# A nanobody against ATP synthase F1 subunit epsilon

The target was ATP synthase F1 subunit epsilon from the Patescibacteria group.

Target sequence: MNKLSLKIITIDKIAFEGEAIAVTVPAKDGLITVYANHTPLISVLSSGVISVKKENEEKTDFKISEGVLEVRQGSNVLVLTDKAEVLIKAS

Starting nanobody, numbered sequentially along the chain: EVQLVESGGGQVETGGSLRLSCQASGSLDSLELMAWFRQRPGKEREFVATIFMESGVPTYGSSVKGRFTISRDNAKSTVYLQMNSLKPEDTAVYYCYALRDSVQSWGQGTQVTVSS

Every structure here was modelled rather than measured, and each verdict on binding is a prediction drawn from the modelled interface.

## Y97V

The starting nanobody served as the first parent, and its CDR3 residue Y97 lay against target L80. With valine there, the design was predicted to bind worse. V97 made no lasting contact, and binder T59 lost target V44. Valine was probably too short to replace the ring.

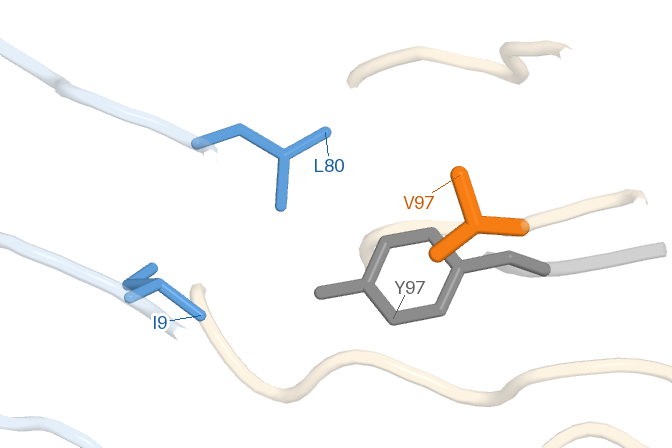
Y97V beside target I9 and L80, with the old side chain gray, the new one orange and target residues blue. Here and below, any dashes link polar atoms that lie close in one sampled model; only those that persist from model to model count as bonds in the text.

## F52N and Q104V

F52 in CDR2 covered target I42, V68 and E70, while Q104 in CDR3 touched target I9 and I11 and hydrogen-bonded to the T10 backbone. Changing both made predicted binding far worse. The complex could not be modelled reliably, so the lost ring, the lost amide or both may have been responsible.

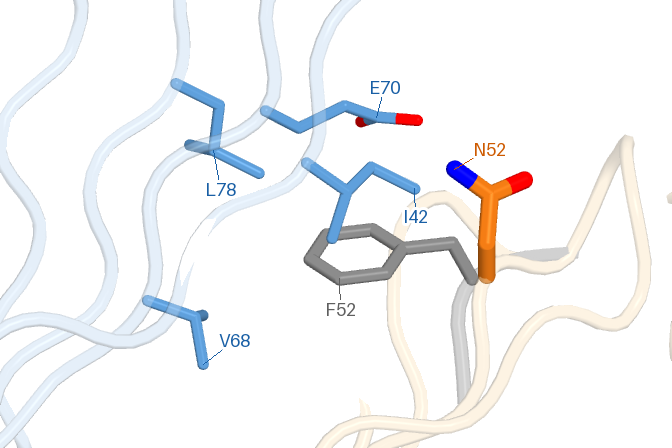
F52N laid onto the parent's pose, with target I42, V68, E70 and L78.

## S102D and Q104H

In CDR3, S102 hydrogen-bonded to target K7, and Q104 lay along target I9, T10 and I11. This design was predicted to bind far worse. D102 formed a salt bridge with K7 and touched target I14, but approached the negative target E17. H104 retained only I9. Repulsion, the loss of the glutamine's contacts or both may have outweighed the new bridge.

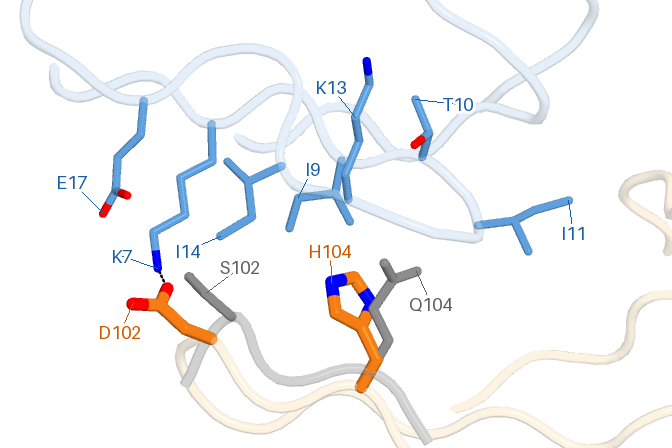
S102D and Q104H among target K7, I9, T10, I11, I14 and E17.

## Y97L

Leucine replaced the binder tyrosine resting on target L80, and the prediction was for worse binding. L97 only grazed L80. Elsewhere, binder F47 lost target V68, although S102 and W106 gained contacts. As with valine, a smaller hydrophobic group seemed unable to fill the ring's place.

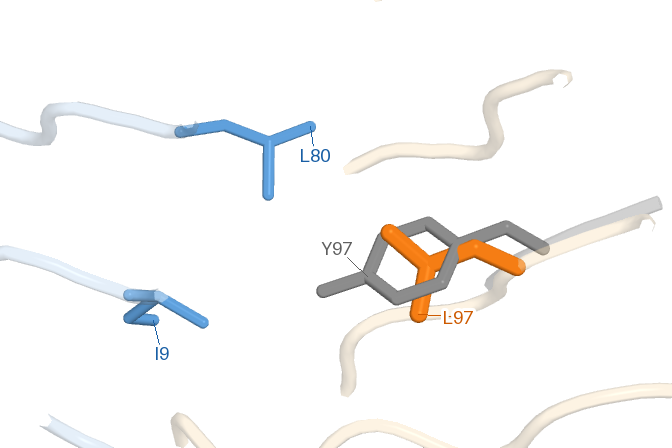
Y97L with target I9 and L80.

## S55H and T59R

In CDR2, S55 brushed target I42, and T59 sat against target V44 and V68. Predicted binding fell sharply with the two changes. H55 scarcely met target I42 and E70. R59 kept V44, leaned on I42 and hydrogen-bonded to its backbone, but lost V68. A long, charged side chain may have suited this nonpolar patch poorly, though neither change was tested alone.

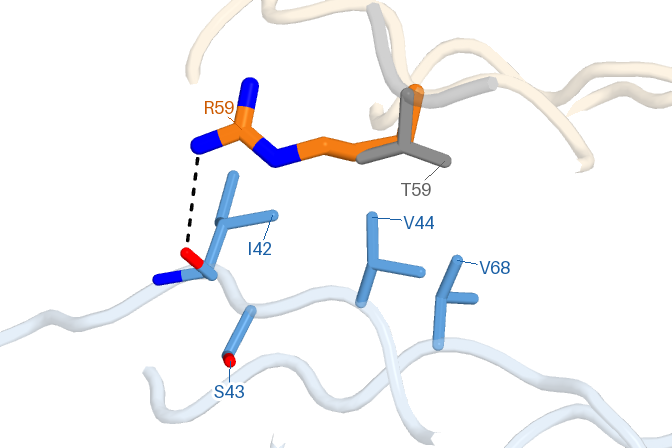
T59R near target I42, S43, V44 and V68.

## F52V

Here only binder F52 changed, removing the ring that spanned target I42, V68 and E70. The design was predicted to bind far worse, and no dependable bound arrangement emerged. Since valine is also hydrophobic, the ring's size and flat shape probably mattered.

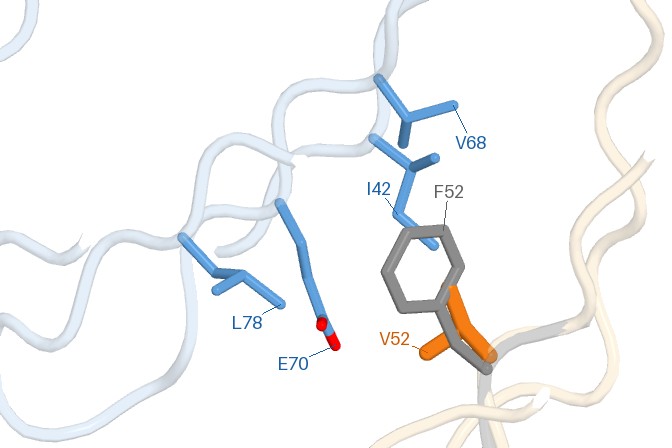
F52V with target I42, V68, E70 and L78.

## E54D

E54 in CDR2 formed a salt bridge with target R72 while lying near the like-charged target E70. Shortening it left predicted binding about the same. D54 lost the bridge and remained near E70, and binder F47 lost target V68. The bridge apparently contributed little overall, and the parent was retained.

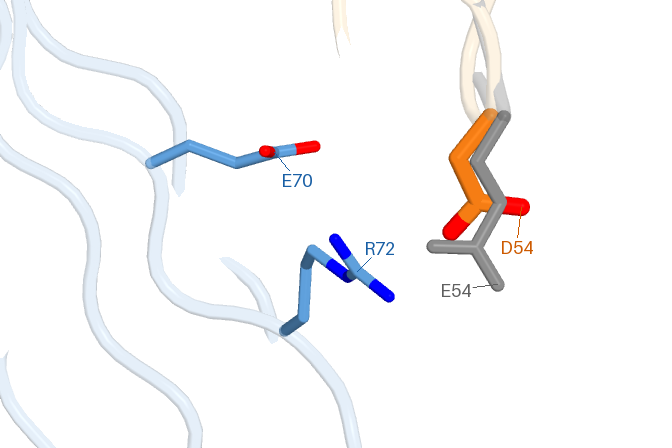
E54D near target E70 and R72.

## V57Q and Y97V

V57 in CDR2 touched target I42, and binder Y97 met target L80. The double change was predicted to bind worse. Q57 still reached I42, but V97 barely reached L80. Framework F37 and R45 gained contacts around target D82, while binder E54 lost its salt bridge. Y97V had been unfavorable alone and could have accounted for the decline.

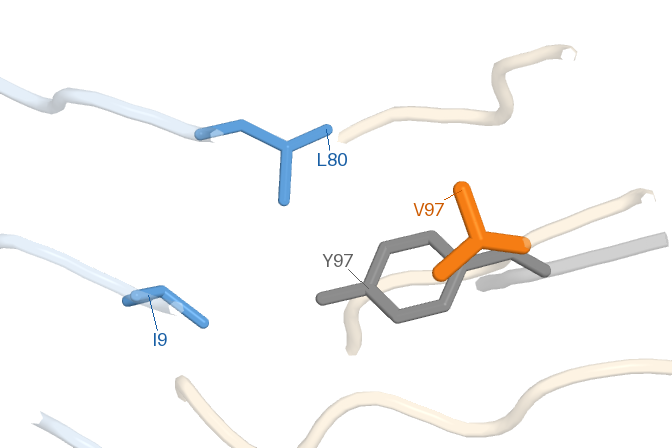
Y97V next to target I9 and L80.

## Y97D and S102G

These changes removed the binder's ring at target L80 and its hydroxyl at target K7. The result was far worse predicted binding, with no trustworthy placement of the nanobody. A carboxylate beside leucine could have been costly, and glycine could have loosened CDR3, but the effects were not separable.

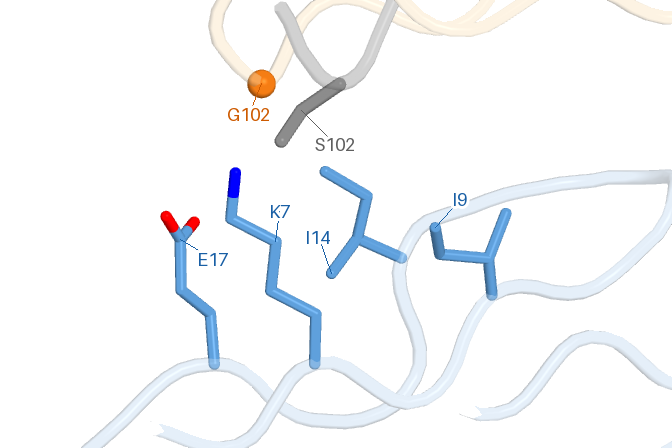
S102G with target K7, I9, I14 and E17.

## L33V

L33 in CDR1 also rested on target L80. The valine design was predicted to bind about as well as the parent and was not kept. V33 made only glancing contact with L80, suggesting that reach mattered less here than at binder position 97.

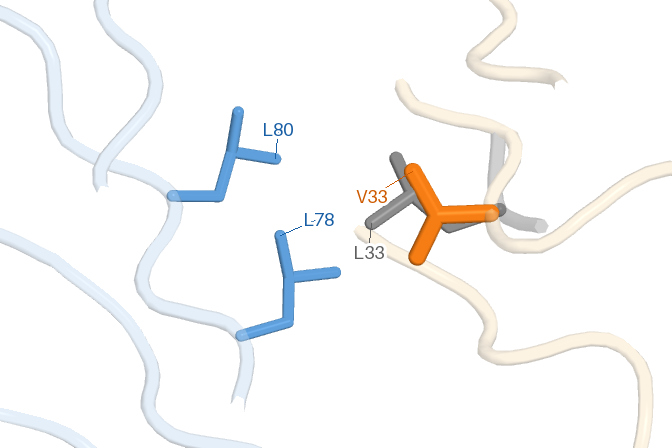
L33V beside target L78 and L80.

## D29S

D29 in CDR1 had no persistent contact with the target. Serine made no appreciable difference to predicted binding, so the parent stayed. S29 likewise found no partner, as expected for a position outside the interface.

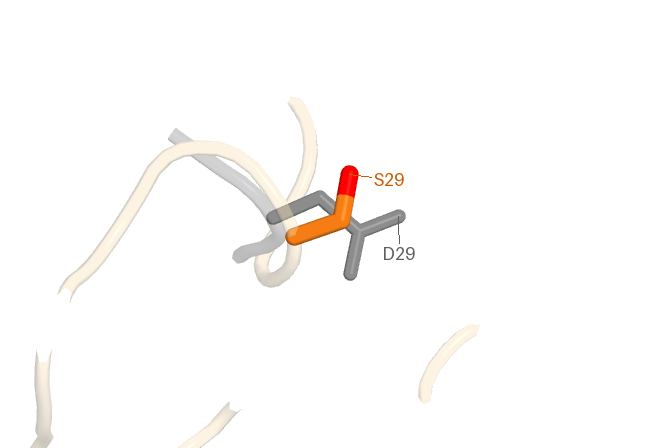
D29S, with no target residue close enough to draw.

## L99Y

L99 in CDR3 lay against target I9 and L78. With tyrosine, predicted binding was essentially unchanged, and leucine was retained. Y99 preserved both contacts and hydrogen-bonded to target K7, a gain perhaps offset by the cost of accommodating the ring.

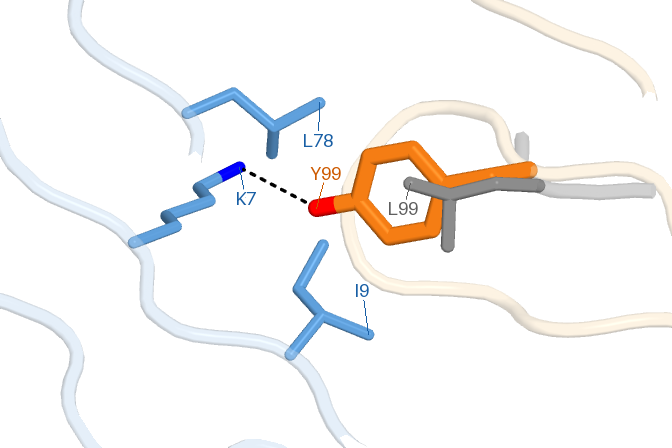
L99Y with target K7, I9 and L78.

## E32R

E32 in CDR1 formed salt bridges with target K7 and R72. With its charge reversed, the design was predicted to bind better and became the parent. R32 paired with target E70, hydrogen-bonded to target N76 and lay against target R72 and L78. Arginine offers a long, partly nonpolar stem as well as a charged tip, and these contacts apparently outweighed both the lost bridges and the nearby positive charge of R72.

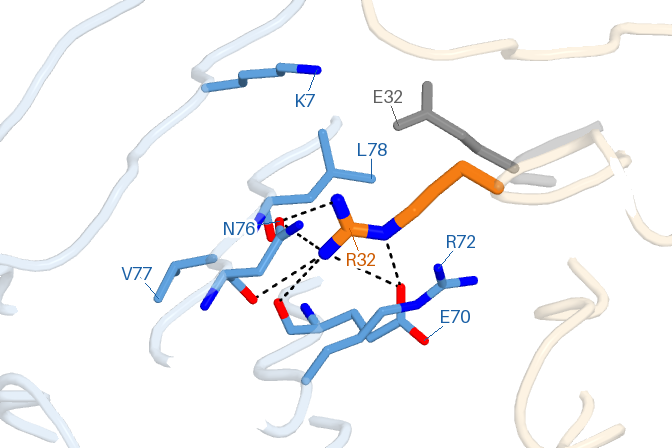
E32R among target K7, E70, R72, N76 and L78.

## L33W and F52V

In the new parent, L33 touched target L80, and F52 covered target I42, V68 and E70. Enlarging the first and shrinking the second gave far worse predicted binding and no credible model of the complex. F52V alone had done the same, so tryptophan evidently did not compensate for the missing ring.

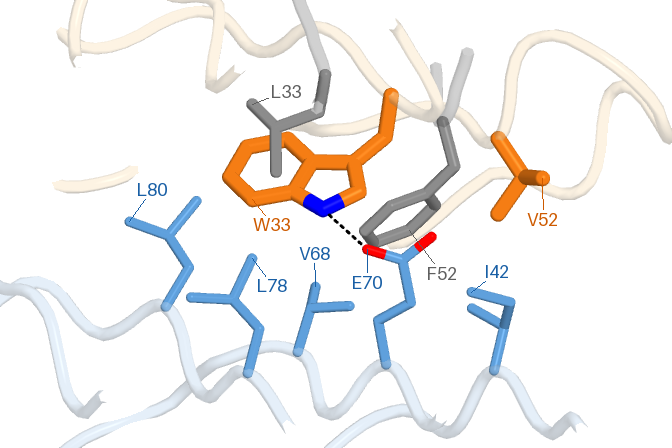
L33W and F52V with target I42, V68, E70, L78 and L80.

## R32Y and M53F

Binder R32 engaged target E70, R72, N76 and L78, whereas M53 in CDR2 had no stable partner. This design was predicted to bind far worse than the parent. Y32 hydrogen-bonded to E70 and R72 and still touched L78, but lacked the salt bridge and the bond to N76. F53 made no lasting contact. Losing arginine's interactions was a plausible cause, although F53 could have disturbed its own loop.

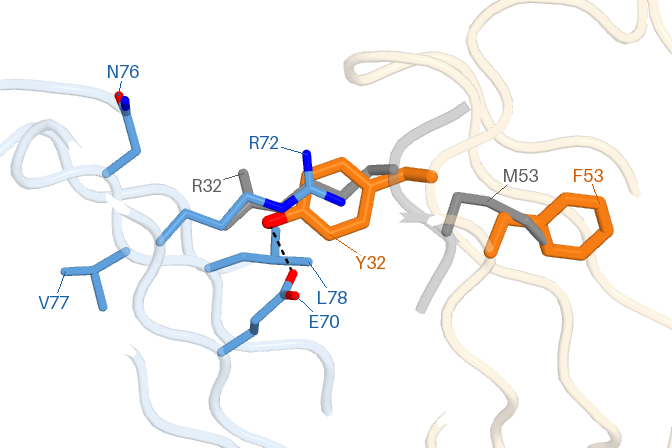
R32Y and M53F with target E70, R72, N76 and L78.

## L31W

L31 in CDR1 only skimmed target R72. Tryptophan left the binding prediction about level and was not carried forward. W31 also barely met R72, so its added bulk seemed to go unused.

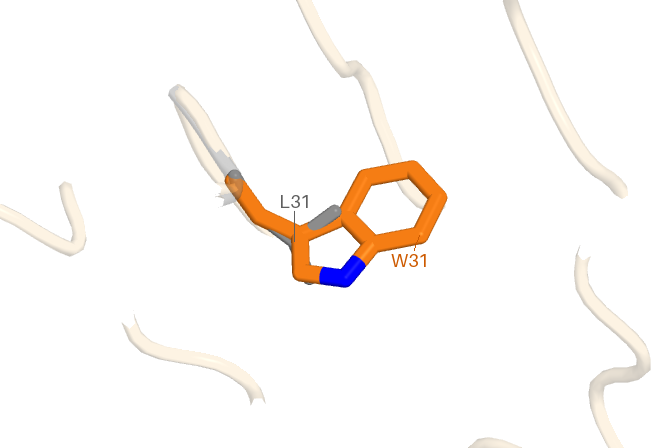
L31W, with no target residue near enough to show.

## L99F

Phenylalanine replaced the binder leucine lying on target I9 and L78. The design was predicted to bind worse. F99 kept both partners and added target K7, while binder F37 and S62 also gained contacts, so the contacts did not explain the decline. A ring here may have carried a cost that tyrosine repaid through its hydrogen bond, though the two were tested in different parents.

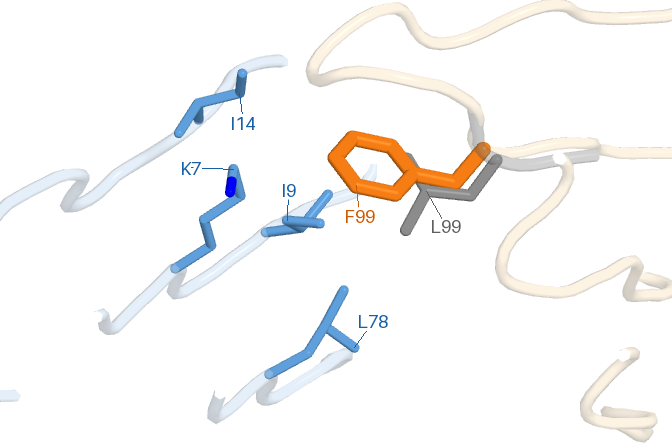
L99F among target K7, I9, I14 and L78.

## L31F and P58T

Binder L31 lightly touched target R72, and P58 in CDR2 had no regular contact. With both changes, the design was predicted to bind better and replaced the parent. Neither F31 nor T58 held a steady contact, leaving the gain unexplained. Altered loop shape or flexibility was possible, but neither change could be credited alone.

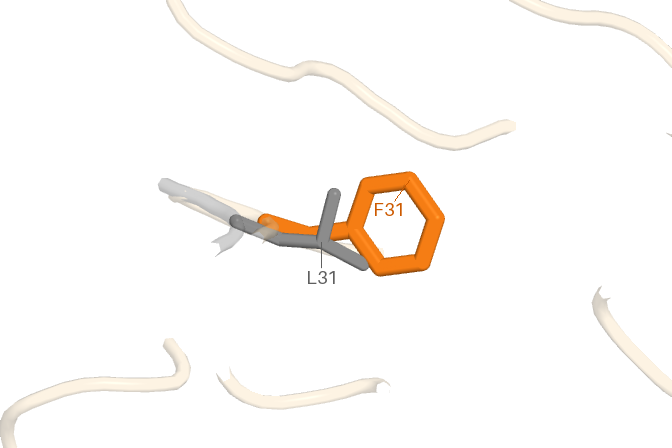
L31F, with no target residue within drawing range.

## The design carrying L31F, E32R and P58T

The best design overall combined L31F, E32R and P58T. Its interface was modelled with confidence, and it was predicted to bind far better than the starting nanobody.

Final sequence: EVQLVESGGGQVETGGSLRLSCQASGSLDSFRLMAWFRQRPGKEREFVATIFMESGVTTYGSSVKGRFTISRDNAKSTVYLQMNSLKPEDTAVYYCYALRDSVQSWGQGTQVTVSS

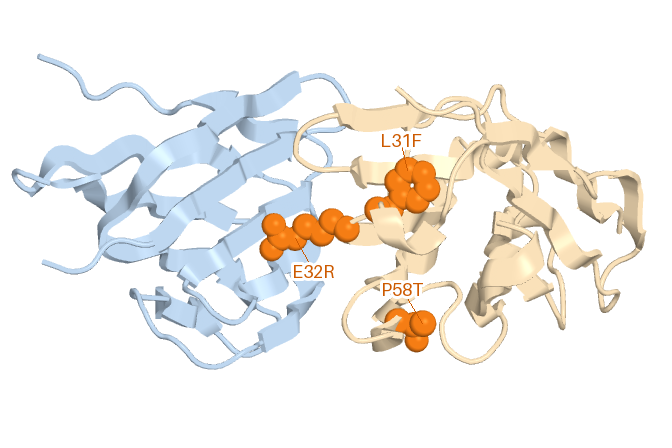
The final complex, with the target pale blue, the binder pale orange and the side chains changed from the start as orange spheres.

## What this target wants from a binder

The predictions favored covering the target's hydrophobic strands with side chains of suitable size: aromatic F52 over target I42 and V68, aromatic Y97 on target L80, and leucine or tyrosine at binder position 99 against target I9 and L78. Framework F37, F47 and W106 also made contacts but were never varied.

At the polar edge, they favored arginine at binder position 32, reaching target E70 and N76. They also supported keeping the binder's small, neutral T59 and S102 and the backbone-bonding Q104, although these were changed only in pairs. F31 and T58 helped as a combination, without steady target contact.

The changes to avoid, on these predictions, were smaller side chains at binder positions 52 and 97, phenylalanine at 99 and, less certainly, new charges beside target V44, L80 or E17. Extra contacts alone did not reliably improve predicted binding.